Side-chain preferences of a minibinder against 2-iminobutanoate/2-iminopropanoate deaminase

The starting design was a 68-residue minibinder that laid its second and third helices against a helix and the following loop of its target, 2-iminobutanoate/2-iminopropanoate deaminase. All structures and effects described here came from computation, and none was measured in an experiment.

Target sequence: MTQRRVILSGSTFEEQIGYARAVVDGDRVYVSGTTGFDYTAMTISDDVVEQAEQCLRNIEAALAEAGCTFDDVVRVRYLLPDRADFEPCWPVLRRRFGTVRPAATMLECGLADPRMKIEIEVDARRTAG

Starting design: SREEQERRFRGAIEQLAQVPGFDKLTARIFIRIFAQAQSAEERERVINTARRLAASYGVDLDEYLAEQ

Computed backbone of the complex, before any changes:
């Protein structure tokens, strides 16, 4: 009942360094940091706002697999190499988080791939019942 | 039957995937996890998650399900 399970995307990265796309632990869901890479097109936009939109779509898919929606998100972290890129993303972020209002942190920091202008990490609590 | 439930759910999700802005990868995930569900309780949880997500796009998923 209070079992821990992992959600995998099938990437070799998950096996090679031992991480999961998401972890479901009881009613808690932890989604790994998510970039704006479009895995269907195998491309990434140059525009941080478009990257943020793609991050949120990728997160939506992971949440859905875990039995959650954005309304279940309780914590969000935004990681950006350039803090000036954060405010342009606000309308996109507000569209998804404006009602649920998760606890939030924004950090200016380097990301693993230099093309990435934003990475988003969310934690959720399953409230479906 | 379970096969009938899967066809109805898949049809409704494919219809949802045509809504502007809805992510087609998410639609495929719903179809897969519904097919993989091991119990009626698990299947109902998948439907509830899909219903909540559809509502965020202005869609009543139950209407789509009834059309199948």
């Amino acid at each position: 009942m209070t079992q821990r399970r992992v959600i995998l995307s099938g990437s070799t990265f998950e096996e090679q360094i031992g991480y999961a796309r998401a972890v479901v632990d009881g009613d808690r869901v932890y989604v790994s940091g998510t970039t704006g890479f479009d895995y269907t097109a195998m491309t990434i936009s140059d525009d941080v706002v478009e990257q943020a939109e793609q991050c949120l779509r990728n997160i939506e898919a992971a949440l859905a697999e875990a039995g959650c929606t954005f309304d279940d998100v309780v914590r969000v972290r935004y990681l950006l190499p350039d803090r000036a890129d954060f405010e342009p993303c606000w309308p996109v972020l507000r569209r998804r988080f404006g009602t649920v209002r998760p606890a939030a942190t924004m950090l200016e920091c380097g990301l693993a791939d230099p093309r990435m202008k934003i990475e988003i990490e969310v934690d959720a609590r399953r409230t479906a019942g | 039957s379970r096969e009938e439930q899967e066809r109805r759910f898949r049809g409704a999700i494919e219809q949802l995937a045509q809504v502007p802005g809805f992510d087609k990868l998410t639609a495929r995930i719903f179809i897969r996890i519904f097919a993989q569900a091991q119990s009626a309780e698990e299947r109902e949880r998948v439907i509830n998650t899909a219903r909540r997500l559809a509502a965020s796009y202005g869609v009543d998923l139950d209407e789509y399900l009834a059309e199948q």

On the binder's second helix, Leu25, Ile29, Phe30 and Ile33 covered a helical patch formed by the target's Ala61, Ala64 and Glu65, and Arg32 made a salt bridge with that glutamate. In the preceding loop, binder Asp23 rested against target Arg57. On the third helix, Thr49 and Arg52 met the target's loop from Gly67 to Thr69, while Leu53 and Tyr57 lay against target Glu60. Each mutant was made from the current lead, initially the starting design, and compared with it.

Changing isoleucine 29 to tyrosine gave a mutant that underperformed the starting design by a wide margin in silico. Ile29 had sat against target Ala61 and Glu65, and with tyrosine there the binder could not be placed reliably. A long aromatic side chain probably needed more room than the two helices left between them.

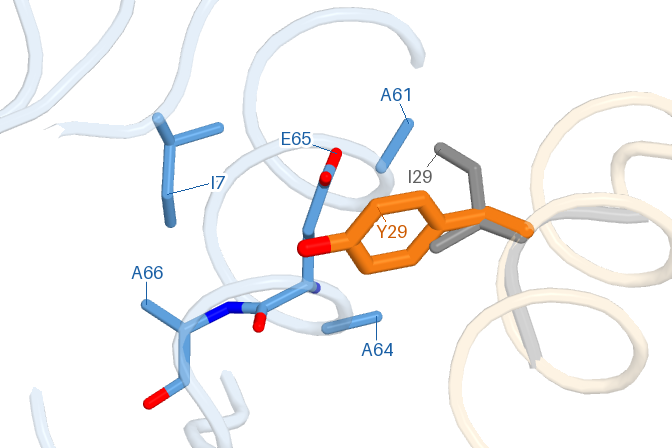
Isoleucine 29 to tyrosine, overlaid on the earlier pose, with the old side chain in gray, the new one in orange and target residues including Ala61, Ala64 and Glu65 in blue. Here and below, any dashes link polar atoms that lie close in one sampled model; the text follows the consensus of the predictions, so the two can differ.

The mutant carrying arginine 52 to leucine also underperformed badly. From the third helix, Arg52 had leaned on target Thr69, hydrogen-bonded to it and formed a salt bridge with target Asp72. Leucine could supply neither polar interaction, which may explain why no dependable binding arrangement emerged.

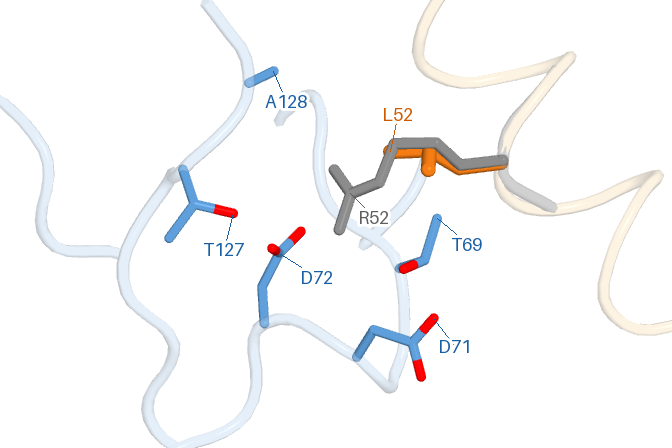
Arginine 52 to leucine, overlaid on the earlier pose near target Thr69, Asp71 and Asp72.

With leucine 53 changed to lysine, the design greatly underperformed the current lead. Leu53 had packed against target Glu60, so a positive charge might have seemed a natural partner, yet the modelled complex became uncertain. A nearby acid does not guarantee a salt bridge, and the long, flexible lysine may have fitted this space poorly.

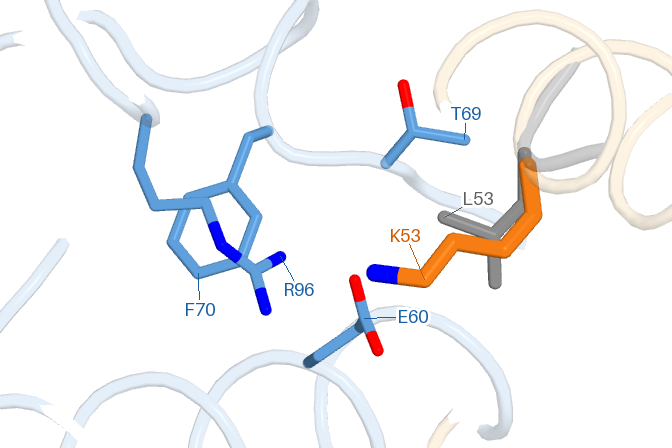
Leucine 53 to lysine, superimposed on the earlier pose beside target Glu60, Thr69 and Arg96.

Arginine 45 to proline, in the third helix, underperformed in silico. Arg45 had been close to target Arg126, and the edit removed that pairing of like charges, but the mutant had no well-defined position on the target. Proline lacks the backbone hydrogen that helical bonding uses, so disturbance of the helix may have outweighed any relief from repulsion.

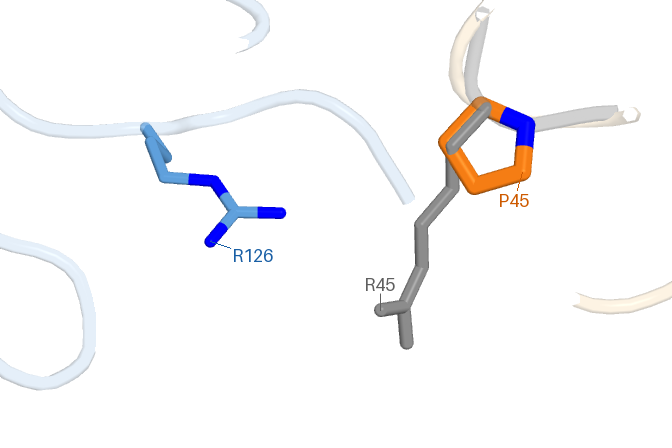
Arginine 45 to proline, placed on the earlier pose near target Arg126.

Editing tyrosine 57 to histidine left the design about level with the current lead, and the edit was not kept. Tyr57 had packed against target Glu60 and hydrogen-bonded to it, whereas the shorter histidine only grazed it. Binder Leu53 meanwhile gained contact with target Thr69. Either that contact made up the difference, or the tyrosine's hydrogen bond had contributed little.

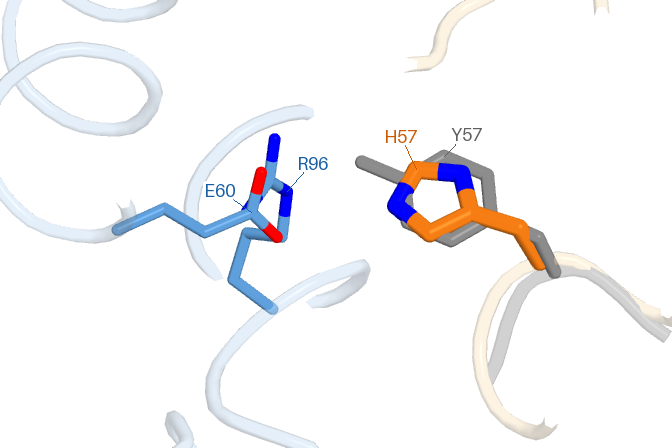
Tyrosine 57 to histidine, shown with target Glu60 and Arg96.

The edit of aspartate 23 to tryptophan underperformed severely. Asp23 had lain against target Arg57 from the binder's loop, and the mutant yielded no trustworthy complex. Tryptophan can stack on arginine, but its double ring was probably too bulky for this approach to the target helix.

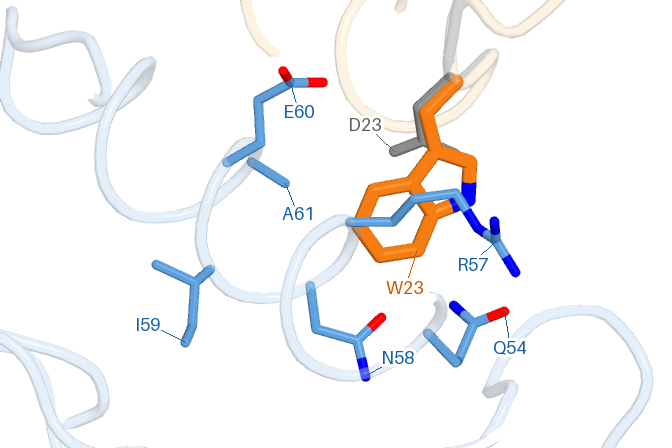
Aspartate 23 to tryptophan, overlaid on the earlier pose near target Gln54, Arg57, Asn58 and Ala61.

Leucine 53 to valine underperformed the current lead in silico. The leucine's contact with target Glu60 gave way to an uncertain placement of the whole binder. Valine is still hydrophobic, but it is shorter and less comfortable in a helix, so it may have failed to reach across the gap.

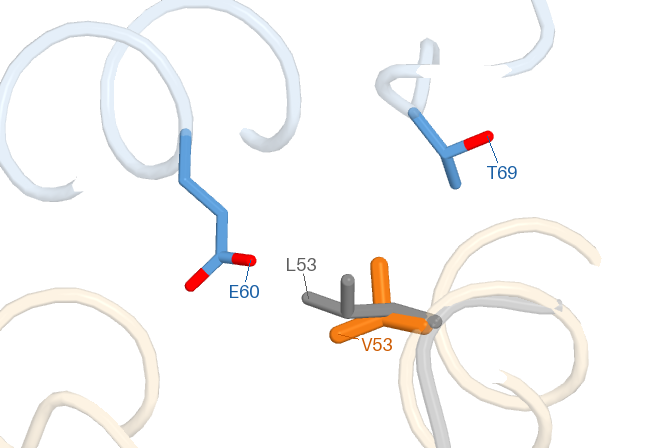
Leucine 53 to valine, set on the earlier pose beside target Glu60 and Thr69.

When isoleucine 33 was changed to tyrosine, the mutant underperformed by a large margin. Ile33, on the second helix, had packed against target Glu65, and the tyrosine version could not be positioned with confidence. A compact aliphatic group plausibly suited the carbon stem of that glutamate better than a long ring with a polar tip.

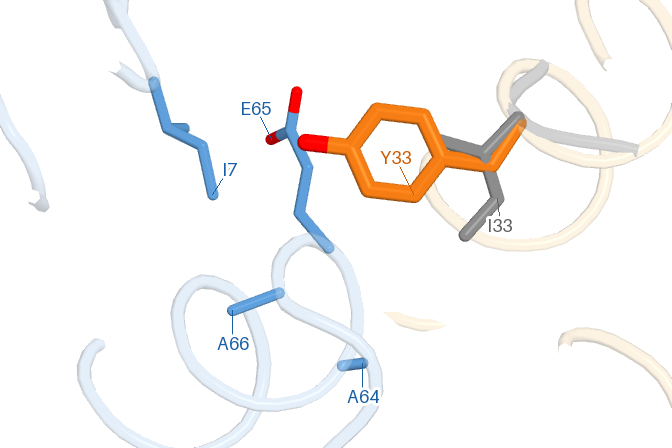
Isoleucine 33 to tyrosine, superimposed on the earlier pose near target Ile7, Ala64 and Glu65.

Phenylalanine 30 to tyrosine underperformed in silico. The Phe30 ring had covered the methyl group of target Ala64, and adding a single hydroxyl left the binding arrangement in doubt. That hydroxyl may have crowded the site or been shielded from water without finding a hydrogen-bond partner.

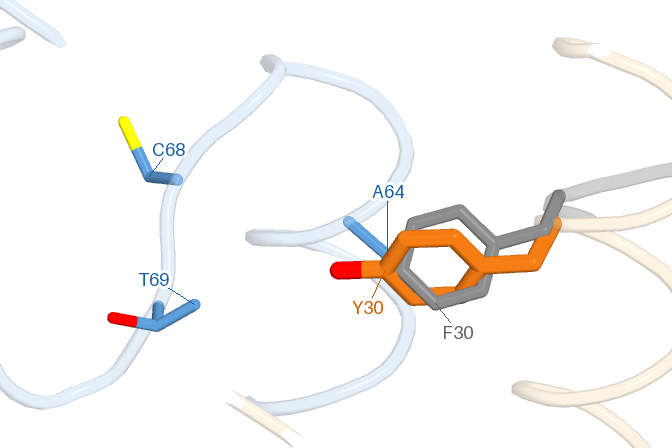
Phenylalanine 30 to tyrosine, shown with target Ala64, Cys68 and Thr69.

At the same position, phenylalanine 30 to alanine underperformed the current lead heavily. Without the ring that had rested on target Ala64, no reliable complex was predicted. One alanine facing another probably left a void, since so small a target residue relies on the binder to supply the bulk.

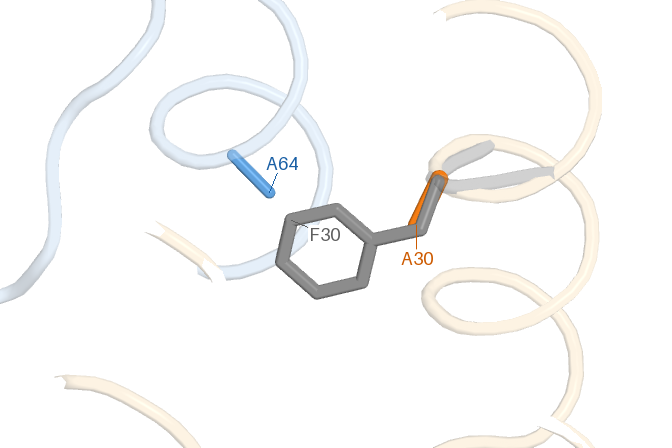
Phenylalanine 30 to alanine, overlaid on the earlier pose opposite target Ala64.

Changing isoleucine 29 to valine gave a mutant that outperformed the starting design in silico and became the current lead. Ile29 had touched target Ala61 and Glu65, whereas Val29 kept Glu65 and met Ala64 in place of Ala61. Valine has the same branched, nonpolar character with one carbon fewer, which may have let the helices settle together more comfortably. Together with the tyrosine result, this suggested that space at position 29 was limited.

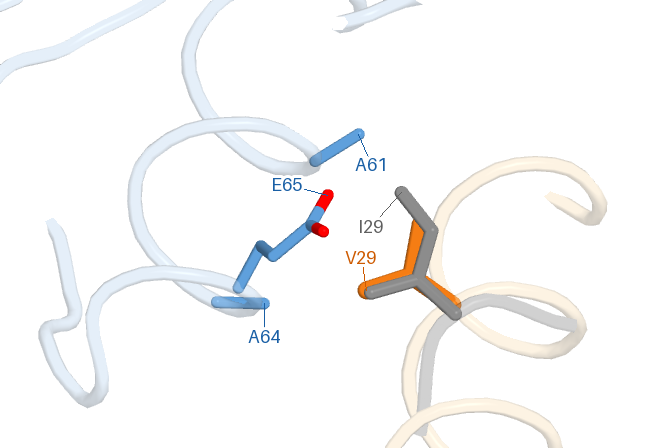
Isoleucine 29 to valine, shown with target Ala61, Ala64 and Glu65.

On the Val29 background, leucine 53 to histidine outperformed the current lead and was carried forward. Where leucine had lain against target Glu60, His53 packed against target Ala64 and Thr69 and hydrogen-bonded to the backbone of target Cys68. Elsewhere, binder Thr26 gained a hydrogen bond to the backbone of target Ala61, and binder Arg45 was no longer close to target Arg126. The likely advantage was a compact ring that could both pack and present a polar nitrogen to the target loop, a combination that neither lysine nor valine had offered.

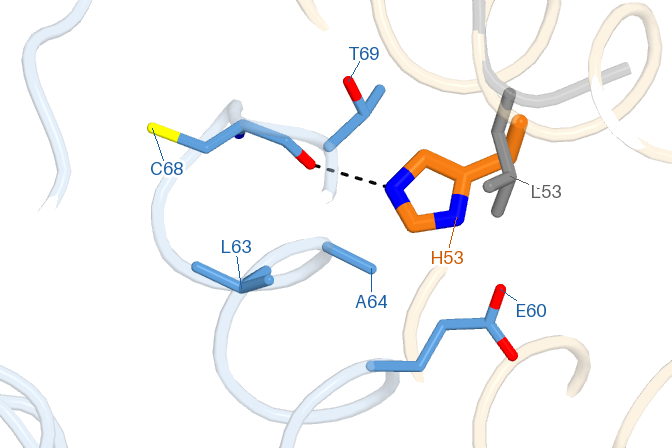
Leucine 53 to histidine, shown with target Glu60, Ala64, Cys68 and Thr69.

Threonine 26 to leucine roughly matched the current lead in silico, and threonine was retained. This second-helix position exchanged its hydrogen bond to the backbone of target Ala61 for packing against target Glu60, while binder Val29 lost touch with target Ala64. The gain and the losses appeared to cancel.

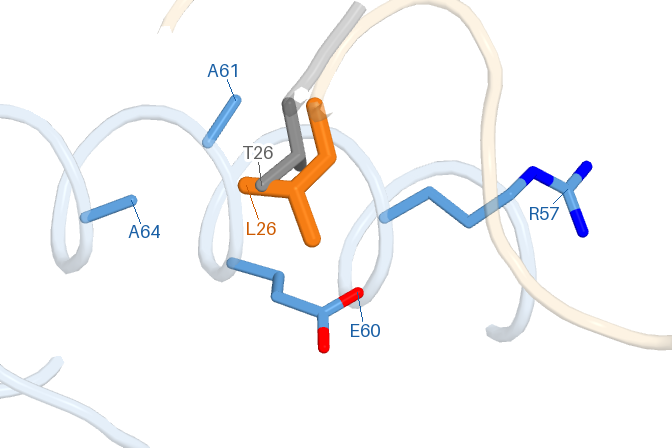
Threonine 26 to leucine, shown with target Arg57, Glu60, Ala61 and Ala64.

The mutant with phenylalanine 30 changed to aspartate underperformed drastically. The ring's contact with target Ala64 was gone, and the binder had no convincing placement. Aspartate likely both underfilled the space and put a charge against a nonpolar spot on a helix that already carried acidic residues.

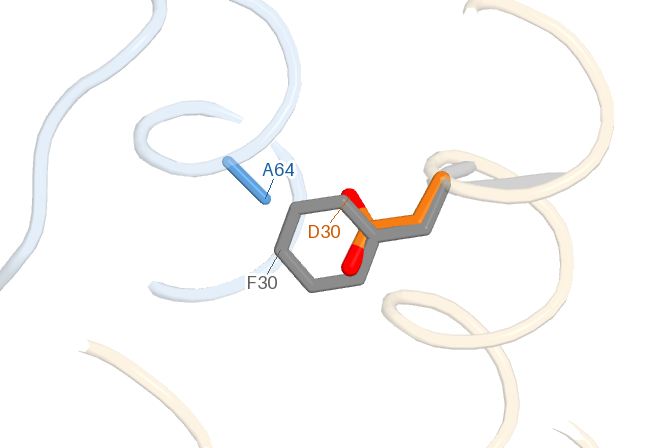
Phenylalanine 30 to aspartate, placed on the earlier pose opposite target Ala64.

Histidine 53 to tyrosine underperformed the current lead by a wide margin. His53 had fitted against target Ala64 and Thr69 while bonding to the Cys68 backbone, and no dependable contacts could be assigned to its replacement. Although tyrosine is also a polar aromatic, it is larger and holds its polar group farther out, so it probably overshot the site.

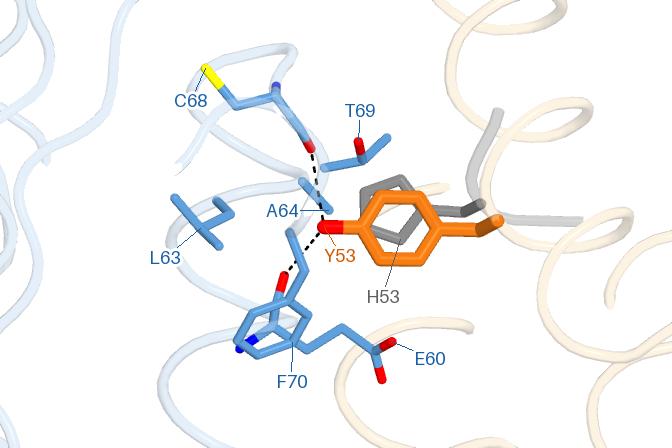
Histidine 53 to tyrosine, shown with target Glu60, Ala64, Cys68 and Thr69.

With isoleucine 33 changed to lysine, the design greatly underperformed in silico. Lysine might have paired with target Glu65, against which Ile33 had rested, but the predicted complex was unreliable. As with tyrosine here, the result suggested a need for compact nonpolar packing, particularly as binder Arg32 already answered the glutamate's charge.

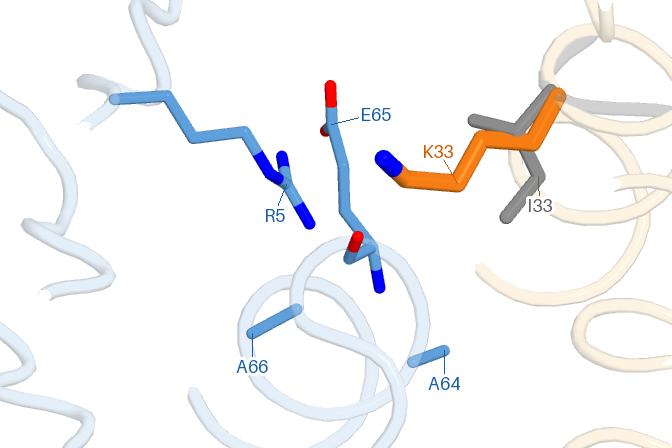
Isoleucine 33 to lysine, overlaid on the earlier pose near target Arg5, Ala64 and Glu65.

Phenylalanine 30 to alanine, now made alongside Val29 and His53, again underperformed severely. Removing the ring once more left the binder's position unresolved. Both Val29 and His53 touched target Ala64 in the current lead, but they apparently could not stand in for the phenylalanine's packing on it.

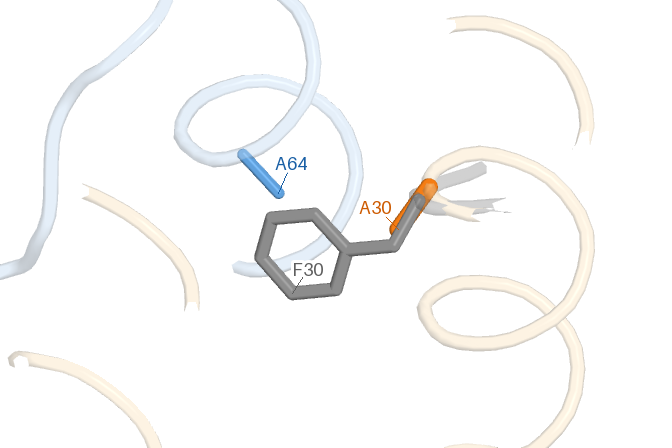
Phenylalanine 30 to alanine, superimposed on the earlier pose beside target Ala64.

The edit of arginine 32 to glutamate underperformed the current lead heavily. Arg32 had formed a salt bridge from the second helix to target Glu65, whereas Glu32 made no lasting contact with the target. Reversing the charge removed an attraction and probably added repulsion between the two acids.

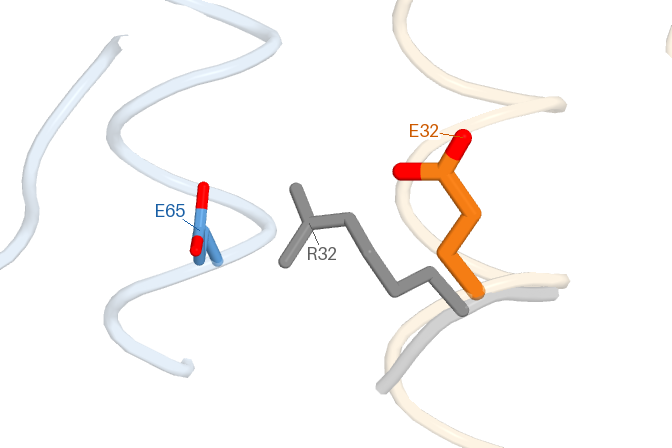
Arginine 32 to glutamate, shown with target Glu65.

Aspartate 23 to serine outperformed the current lead in silico and was kept. Ser23 lay against target Arg57 as the aspartate had, and the contacts changed elsewhere. Binder Thr26 moved its hydrogen bond from the backbone of target Ala61 to target Glu60, binder Val29 gained contact with Ala61, and binder Tyr57 stopped packing against Glu60. Giving up an acid beside an arginine might have seemed costly, but a smaller, neutral residue may have eased the approach to a helix that also bore Glu60. That reading agreed with the poor showing of tryptophan.

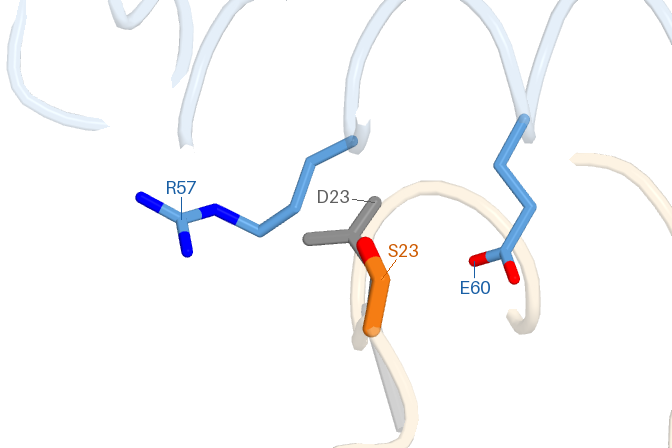
Aspartate 23 to serine, shown with target Arg57 and Glu60.

The best design overall combined isoleucine 29 to valine, leucine 53 to histidine and aspartate 23 to serine. It outperformed the starting design by a large margin in silico, and its interface was predicted with confidence.

Final design: SREEQERRFRGAIEQLAQVPGFSKLTARVFIRIFAQAQSAEERERVINTARRHAASYGVDLDEYLAEQ

In the final model, binder Val29 spanned target Ala61, Ala64 and Glu65, and binder His53 touched target Glu60, Ala64 and Thr69 while keeping its bond to the Cys68 backbone. Around them, binder Leu25 lay on target Asn58 and Ala61, and binder Thr49 on target Gly67. Hydrogen bonds also joined binder Arg28 to target Thr40, and binder Tyr57 to target Glu60 and Arg96.

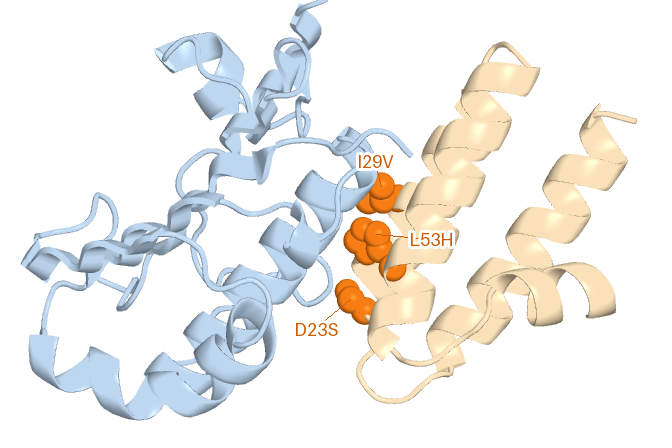
The whole final complex, with the target in pale blue, the binder in pale orange and the side chains that differ from the start as orange spheres.

Against this target, the predictions favored a closely fitted nonpolar face over Ala61, Ala64 and Glu65. On the binder, that meant a small branched residue such as valine at 29, phenylalanine at 30 and isoleucine at 33. They also favored histidine at 53 to bond with the target's loop backbone, a small neutral residue such as serine at 23, and arginines at 32 and 52 to pair with target Glu65 and Asp72, respectively. Binder positions 26 and 57 were more forgiving, although each was tested with only one alternative.

The predictions disfavored bulky aromatics at binder positions 23, 29, 33 and 53, a smaller or more polar residue at 30, valine at 53, proline at 45 and the loss of either salt bridge. They also disfavored lysine at 33 or 53 despite the neighboring target glutamates, which suggested that size and shape mattered more at those positions than an opposite charge.